The starting design is a 118-residue nanobody set against an SgcJ/EcaC family oxidoreductase from a Gemmatimonadales bacterium. Nothing here is measured in the lab: all structures and effects on binding are computed predictions.

Target sequence: MAGLRRVSMLGIMVFAMSGACRPKDGPPPDQSAPSGLSPADEARIRSVDSAFMAAANAGDAEAVAAVYADDGALLAPNLPPQKGRDAIKAFWGGFLDVYTVRFEVASDTIEGRGDLAYNQGRYRFSAVPKAKGAPGVADEGKFIEILRKQPDGSWKYVLDMYSSNLALQH

Starting nanobody: QVQLQESGGGLVQAGGSLRLSCAASGYAYGVFYNGWYRQAPGKEREFVAAIYSNGGTIYADSVKGRFTISRDNAKNTVYLQMNSLKPEDTAVYYCAAIFSIVSRGKYWGQGTQVTVSS

Modelled complex:
């Protein structure tokens, strides 16, 4: 009986085989790089879209531009890329200063790794011109945004591209 | 029918000035974007300057400080004031309009030739 327990103590091989050093169910937390977004980072990314909607619906082009990184770009159809906050503010100001808008944005997929993520989703808006008698504008479409995590832990758009679902005019 | 007509092109000495005009007709409501583009022989059309419906302006780096875009709403006319012209500014200049951030098309003028001699 005692010798058998000593042979079990040679279960040092069992310790060496410790595949028993196998972590809990699943691999240990990744010590090198995140393999996905934390729930907190996903919520922060969703809040960037909420801030965009709130600013756009308030007609505040400065606040809209602020959800973009300083080196961010807006990739609008039929225009060259609008690079940097000044260009992005000019684009949004050109629209929001002459229309009262109601934007709705909904994410379909959010995925990321480390400080980089994408958010692909859908948009709808209606816009009533501030000038009396002019017709309204409405659209629905899809977007993709590339976001980068900032040093303060917030997220900002570095690329923002959208495309209407409506037919092209000829 | 939206129509855009450029004018004011011509031959000018390096260091000189020209003012291009783009008269617009056939639209009843505000234009989101008016732009100037140019195309030199054998090159792609490139952006020069734009003015948004709120008066905000954007310029290509190559023209900043030399060119000024403006709009006279009473005349439905967009202008490009070009100062300190260089031979590399030689191109056909086109004006363009977009009516909303929903891109279903861009309207173009016929173009006006600008030639800058050394």

Residues are numbered sequentially along each chain, with no antibody numbering scheme. The nanobody's CDR1 and CDR2 loops lie against a target helix carrying A90, F91, G94 and F95. CDR3 reaches the target's aromatic F91, W92, F95 and F125, and both it and the framework touch the target loop from N78 to P80. Each trial mutates the best design so far, the incumbent, and is compared with it.

## Trial 1: S53D and N54H

What do S53D and N54H do in CDR2? Both original residues hydrogen-bond to the target helix, S53 to the backbone of G94, and N54 to D97 and the backbone of G93.

The variant is a far poorer predicted binder and has no reliable pose. An aspartate near the target's D97 may be repelled, and histidine may not reproduce asparagine's bonds.

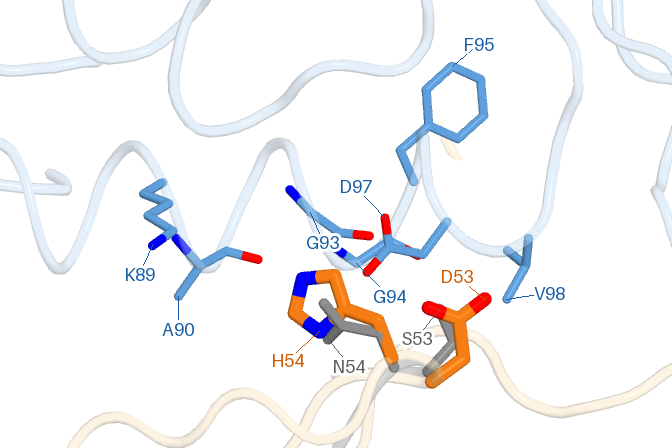
S53D and N54H, laid onto the earlier pose near target G93, G94 and D97, with old side chains gray, new ones orange and target residues blue. Here and below, any dashes link polar atoms that lie close in one sampled model; the discussion ignores those that don't recur across predictions.

## Trial 2: Y52S and S53G

Can CDR2 use smaller residues, with Y52S and S53G? Y52 covers the target's A90, F91 and G94 and hydrogen-bonds to its Q82, while S53 bonds to the helix backbone.

Again the result is a much poorer predicted binder, which cannot be placed with confidence. Losing the ring probably uncovers a nonpolar patch, and glycine may also loosen the loop.

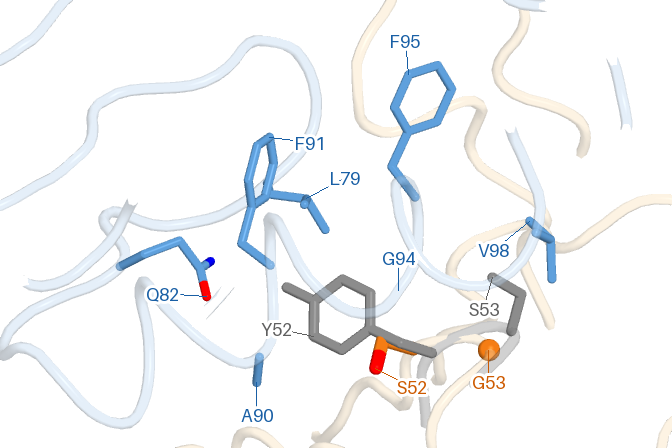
Y52S and S53G beside target Q82, A90, F91 and G94.

## Trial 3: Y52W and I58R

What about larger residues, with Y52W and I58R? Y52 lies on the helix, and nearby I58 touches the target's A87 and A90.

This is a far poorer predicted binder. W52 reaches target L79 but loses G94 and the hydrogen bond to Q82. R58 bonds to Q82 instead and leaves A90. The larger ring or the new charge may suit this shallow surface badly.

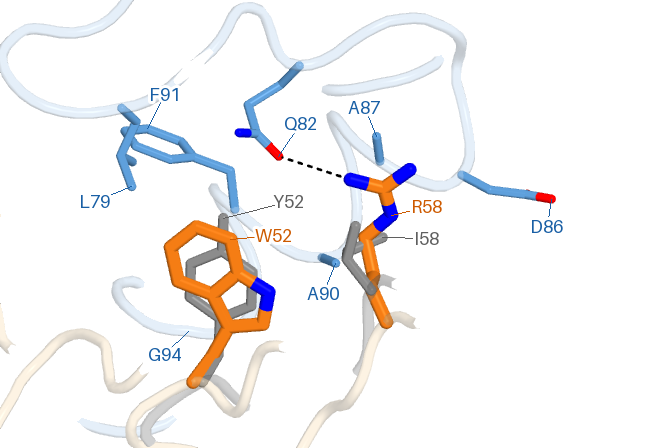
Y52W and I58R near target L79, Q82, A87, A90 and F91.

## Trial 4: V102P and G105Y

How does CDR3 take V102P and G105Y? V102 rests against the target's F125 and D139, while G105 only grazes its N78.

The pair makes a better predicted binder and becomes the incumbent. P102 keeps only D139, and Y105 lies against target Q169 and H170. The binder's R104 gains a backbone hydrogen bond to N78 but leaves L168, and its I101 loses one to Y162. The tyrosine's added surface may outweigh these losses, though proline could also help by stiffening the loop.

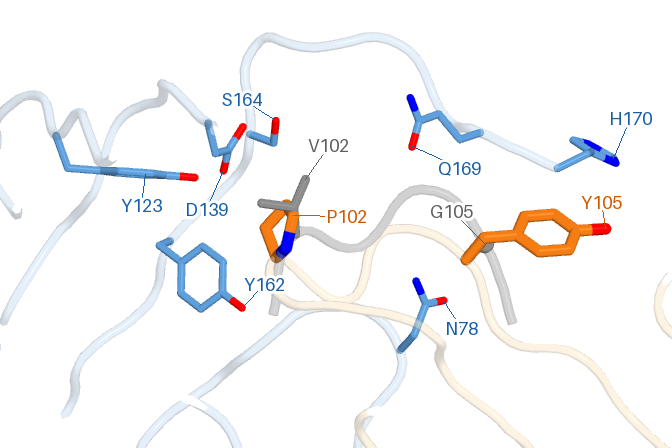
V102P and G105Y with target N78, D139, Q169 and H170.

## Trial 5: Y52F and P102S

What happens when Y52F removes a hydroxyl and P102S adds one? Y52 bonds to the target's Q82 from its seat on the helix, and P102 touches the target's D139.

The design is a far better predicted binder and takes over as incumbent. F52 stays on A90 and F91 without the Q82 bond, and S102 hydrogen-bonds to D139. The pose shifts: framework Y37 bonds to the backbone of target N78, framework F47 meets L79, and the binder's N54 moves its backbone bond from G93 to A90. Serine plausibly suits an acidic neighbor better than proline does, but the two mutations cannot be credited separately.

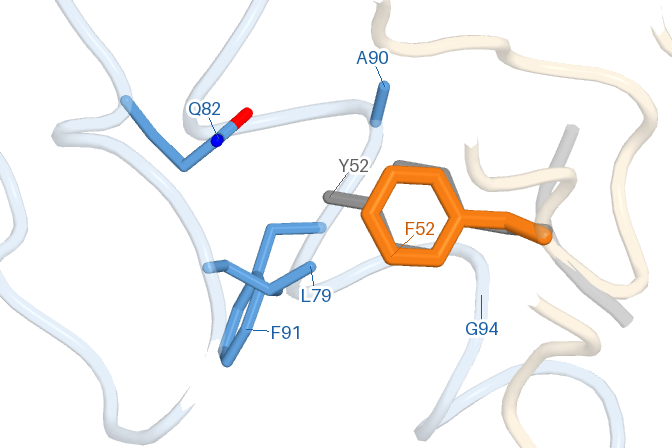
Y52F near target Q82, A90 and F91.

## Trial 6: Y29L and S53T

Do Y29L and S53T change anything? In the incumbent, Y29 of CDR1 just brushes the target's A131, K132 and A134, and S53 still bonds to the backbone of G94.

Predicted binding is about the same, so the incumbent stays. L29 contacts A131, and T53 trades its hydrogen bond for contact with target V98. The binder's N54 also loses its bond to A90. Small nonpolar gains may offset the lost bonds.

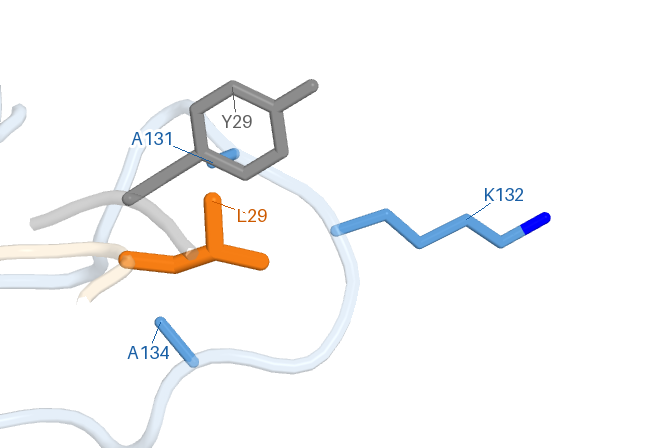
Y29L beside target A131, K132 and A134.

## Trial 7: S53D and I101Y

How do S53D and I101Y fare together? S53 bonds to the helix, while I101 nestles among the target's F91, W92, F95, F103 and F125 and makes a backbone hydrogen bond to its Y162.

They give a far poorer predicted binder. Y101 keeps most of those neighbors, but D53 finds no stable partner. The pose shifts, breaking the bond from the binder's N54 to target A90. Aspartate has now appeared in two large setbacks, consistent with repulsion from D97, though tyrosine may also crowd the pocket.

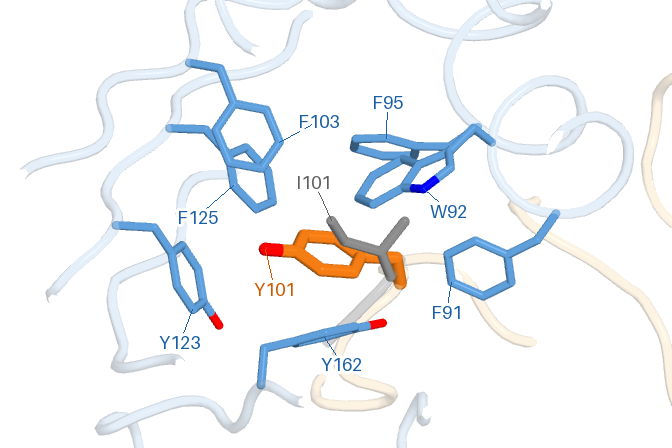
I101Y among target F91, W92, F95, F103, F125 and Y162.

## Trial 8: Y33S and F99L

Can Y33S and F99L replace two of the binder's rings? Y33 leans on the target's L79, and F99 makes a backbone hydrogen bond to the target's Y99.

The outcome is a much poorer predicted binder. S33 scarcely reaches N78 and L79, and L99 touches V137 without the old bond. As the pose shifts, the binder's F32 leaves F91, G94 and F95. Either ring may help hold CDR1 against the helix.

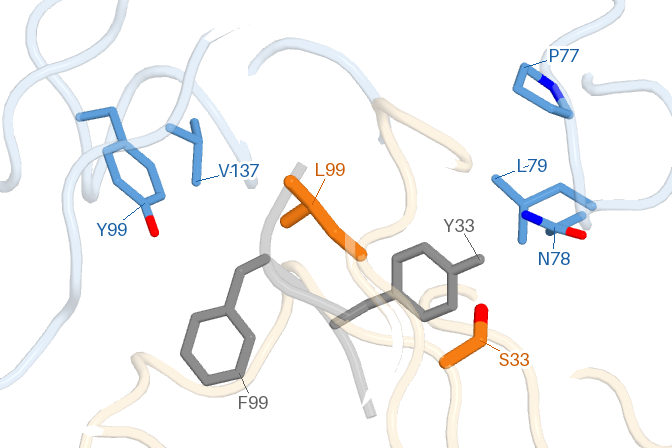
Y33S and F99L near target N78, L79, Y99 and V137.

## Trial 9: Y33E and S103H

What follows from Y33E and S103H? Both binder positions meet the same target loop, Y33 at L79 and S103 at P77.

A far poorer predicted binder results, with no dependable pose. Charged glutamate is an unlikely partner for leucine, and histidine may be too bulky beside P77.

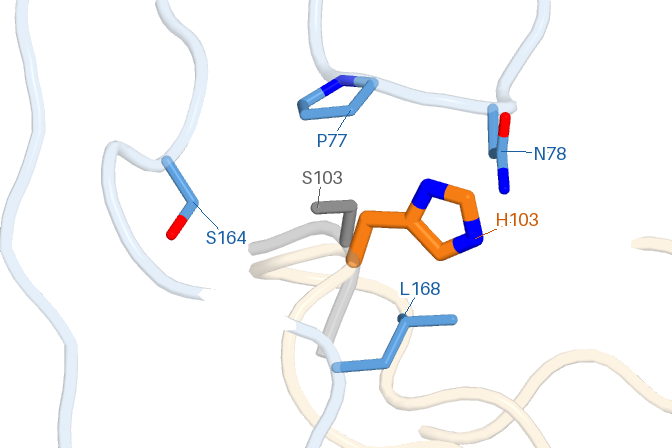
S103H near target P77, N78, S164 and L168.

## Trial 10: Y29F and G30A

How do the conservative Y29F and G30A affect CDR1? Y29 is at the fringe of the target's A131, K132 and A134, and G30 only skims its V98, Y99 and A134.

This variant is a far poorer predicted binder. Neither new residue holds a contact, and the binder's F32 again leaves the helix. Since leucine was tolerated at 29, suspicion falls on G30A: the loop may need a backbone shape that favors glycine.

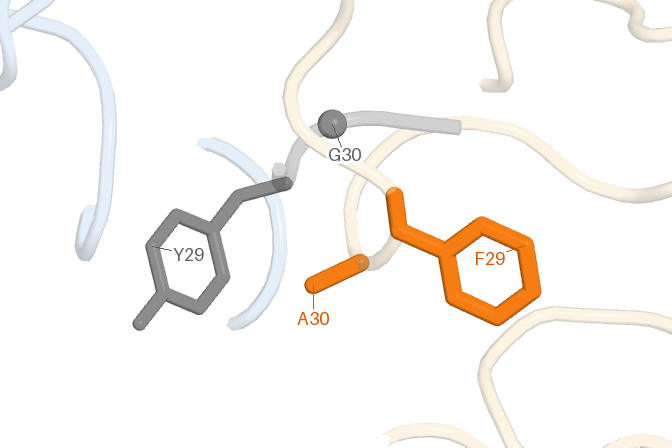
Y29F and G30A, with the old binder laid onto the new pose and no target residue close enough to draw.

## Trial 11: S100A and I101Y

What does I101Y do when paired with S100A? S100 touches the target's V137, and I101 occupies the aromatic pocket.

The design is a poorer predicted binder. A100 adds target F95, and Y101 adds Y123 and Y162 to its neighbors, while the binder's F52 slips off A90. More contacts need not mean a better fit: tyrosine may be too large or too polar for this site.

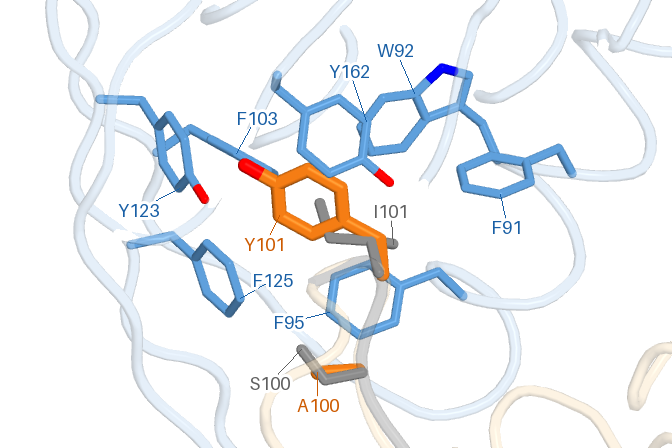
S100A and I101Y with target F91, W92, F95, Y123 and Y162.

## Trial 12: Y33G and Y105G

What if Y33G and Y105G strip away two side chains? Y33 rests on target L79. Y105 now lies against target V137 and Q169 and hydrogen-bonds to the backbone of A138.

The nanobody becomes a far poorer predicted binder. Neither glycine keeps a lasting contact, so the likely cost is lost packing at two separate sites.

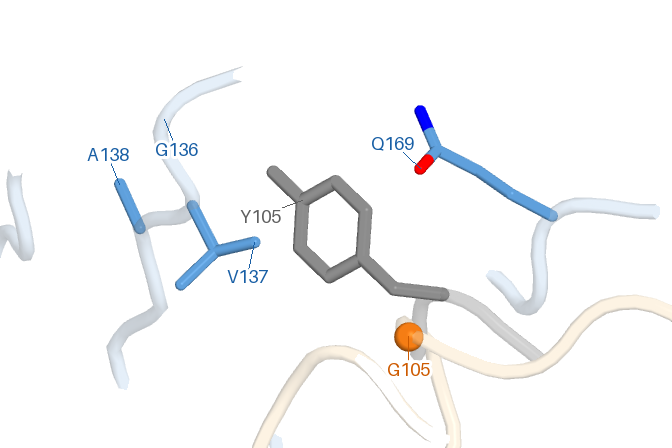
Y105G beside target V137, A138 and Q169.

## Trial 13: F32Y and S53T

How does the helix receive F32Y and S53T? F32 covers the target's F91, G94 and F95, and S53 bonds to the backbone of G94.

It is neither a better nor a poorer predicted binder, and the incumbent remains. Y32 stays on G94 and F95 and hydrogen-bonds to the backbone of F91. T53 only grazes target V98, and the binder's N54 loses its A90 bond. The new hydrogen bond may compensate for those lost.

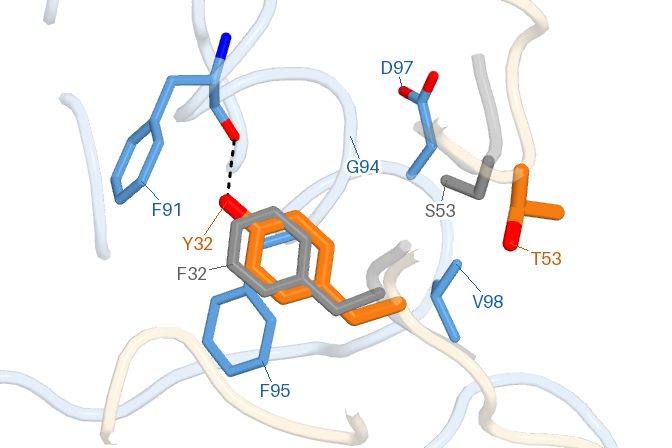
F32Y and S53T near target F91, G94, F95 and V98.

## Trial 14: F32W and F52W

Is there room for F32W and F52W? Both phenylalanines touch the target's F91, with F32 also on G94 and F95, and F52 on A90.

Together they make a much poorer predicted binder. The tryptophans keep those contacts, W32 bonds to the backbone of F91, and W52 reaches target L79. However, the binder's F47 and I58 both lose L79. W52 may push them aside, which would fit the setback with tryptophan in trial 3.

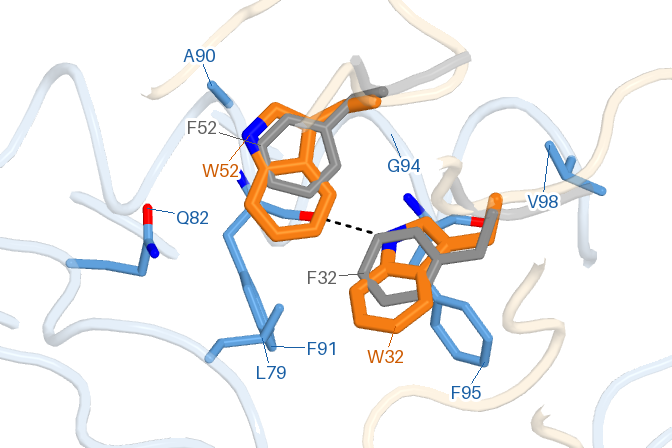
F32W and F52W near target L79, A90, F91, G94 and F95.

## Trial 15: S100A and S103D

What comes of S100A and S103D in CDR3? The binder's S100 touches target V137, and its S103 touches target P77.

The variant is an equally good predicted binder, roughly, and is not carried forward. A100 keeps V137, while D103 keeps P77 and adds L168. Both positions appear to tolerate small substitutions, which points to I101Y as the likelier cost in trial 11.

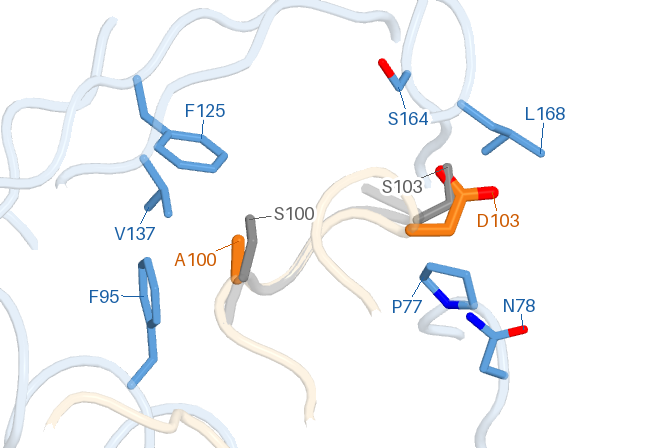
S100A and S103D near target P77, V137 and L168.

## What this target wants

The best design comes from trial 5 and differs from the start by Y52F, V102S and G105Y. It is a far better predicted binder, with a confidently modelled interface.

Final nanobody: QVQLQESGGGLVQAGGSLRLSCAASGYAYGVFYNGWYRQAPGKEREFVAAIFSNGGTIYADSVKGRFTISRDNAKNTVYLQMNSLKPEDTAVYYCAAIFSISSRYKYWGQGTQVTVSS

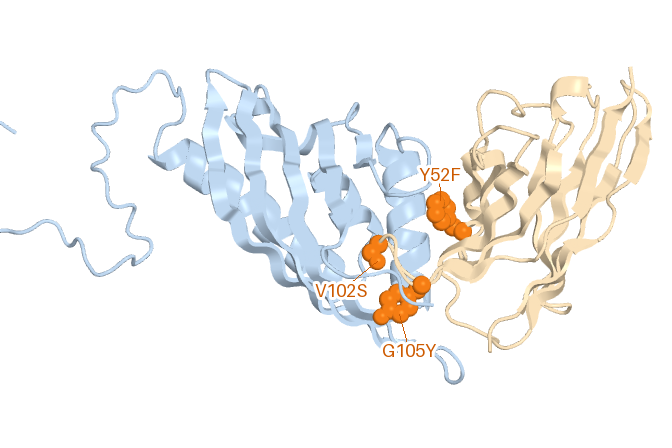
The final complex, target pale blue and binder pale orange, with side chains that differ from the start as orange spheres.

Because mutations always came in pairs, the preferences at single positions are inferences. The predictions favor medium-sized rings against the target helix: phenylalanine or tyrosine at binder position 32, and phenylalanine at 52. They favor keeping the binder's Y33, F47 and I58 around target L79, and the compact, nonpolar I101 in the aromatic pocket. Further along CDR3, they favor a small hydrogen-bond donor at 102 facing target D139, and tyrosine at 105 against V137 and Q169.

Binder positions 29, 53, 100 and 103 allow some variation. The predictions argue against aspartate at 53, tryptophan or serine at 52, tyrosine at 101, a small or charged residue at 33, and probably alanine in place of G30.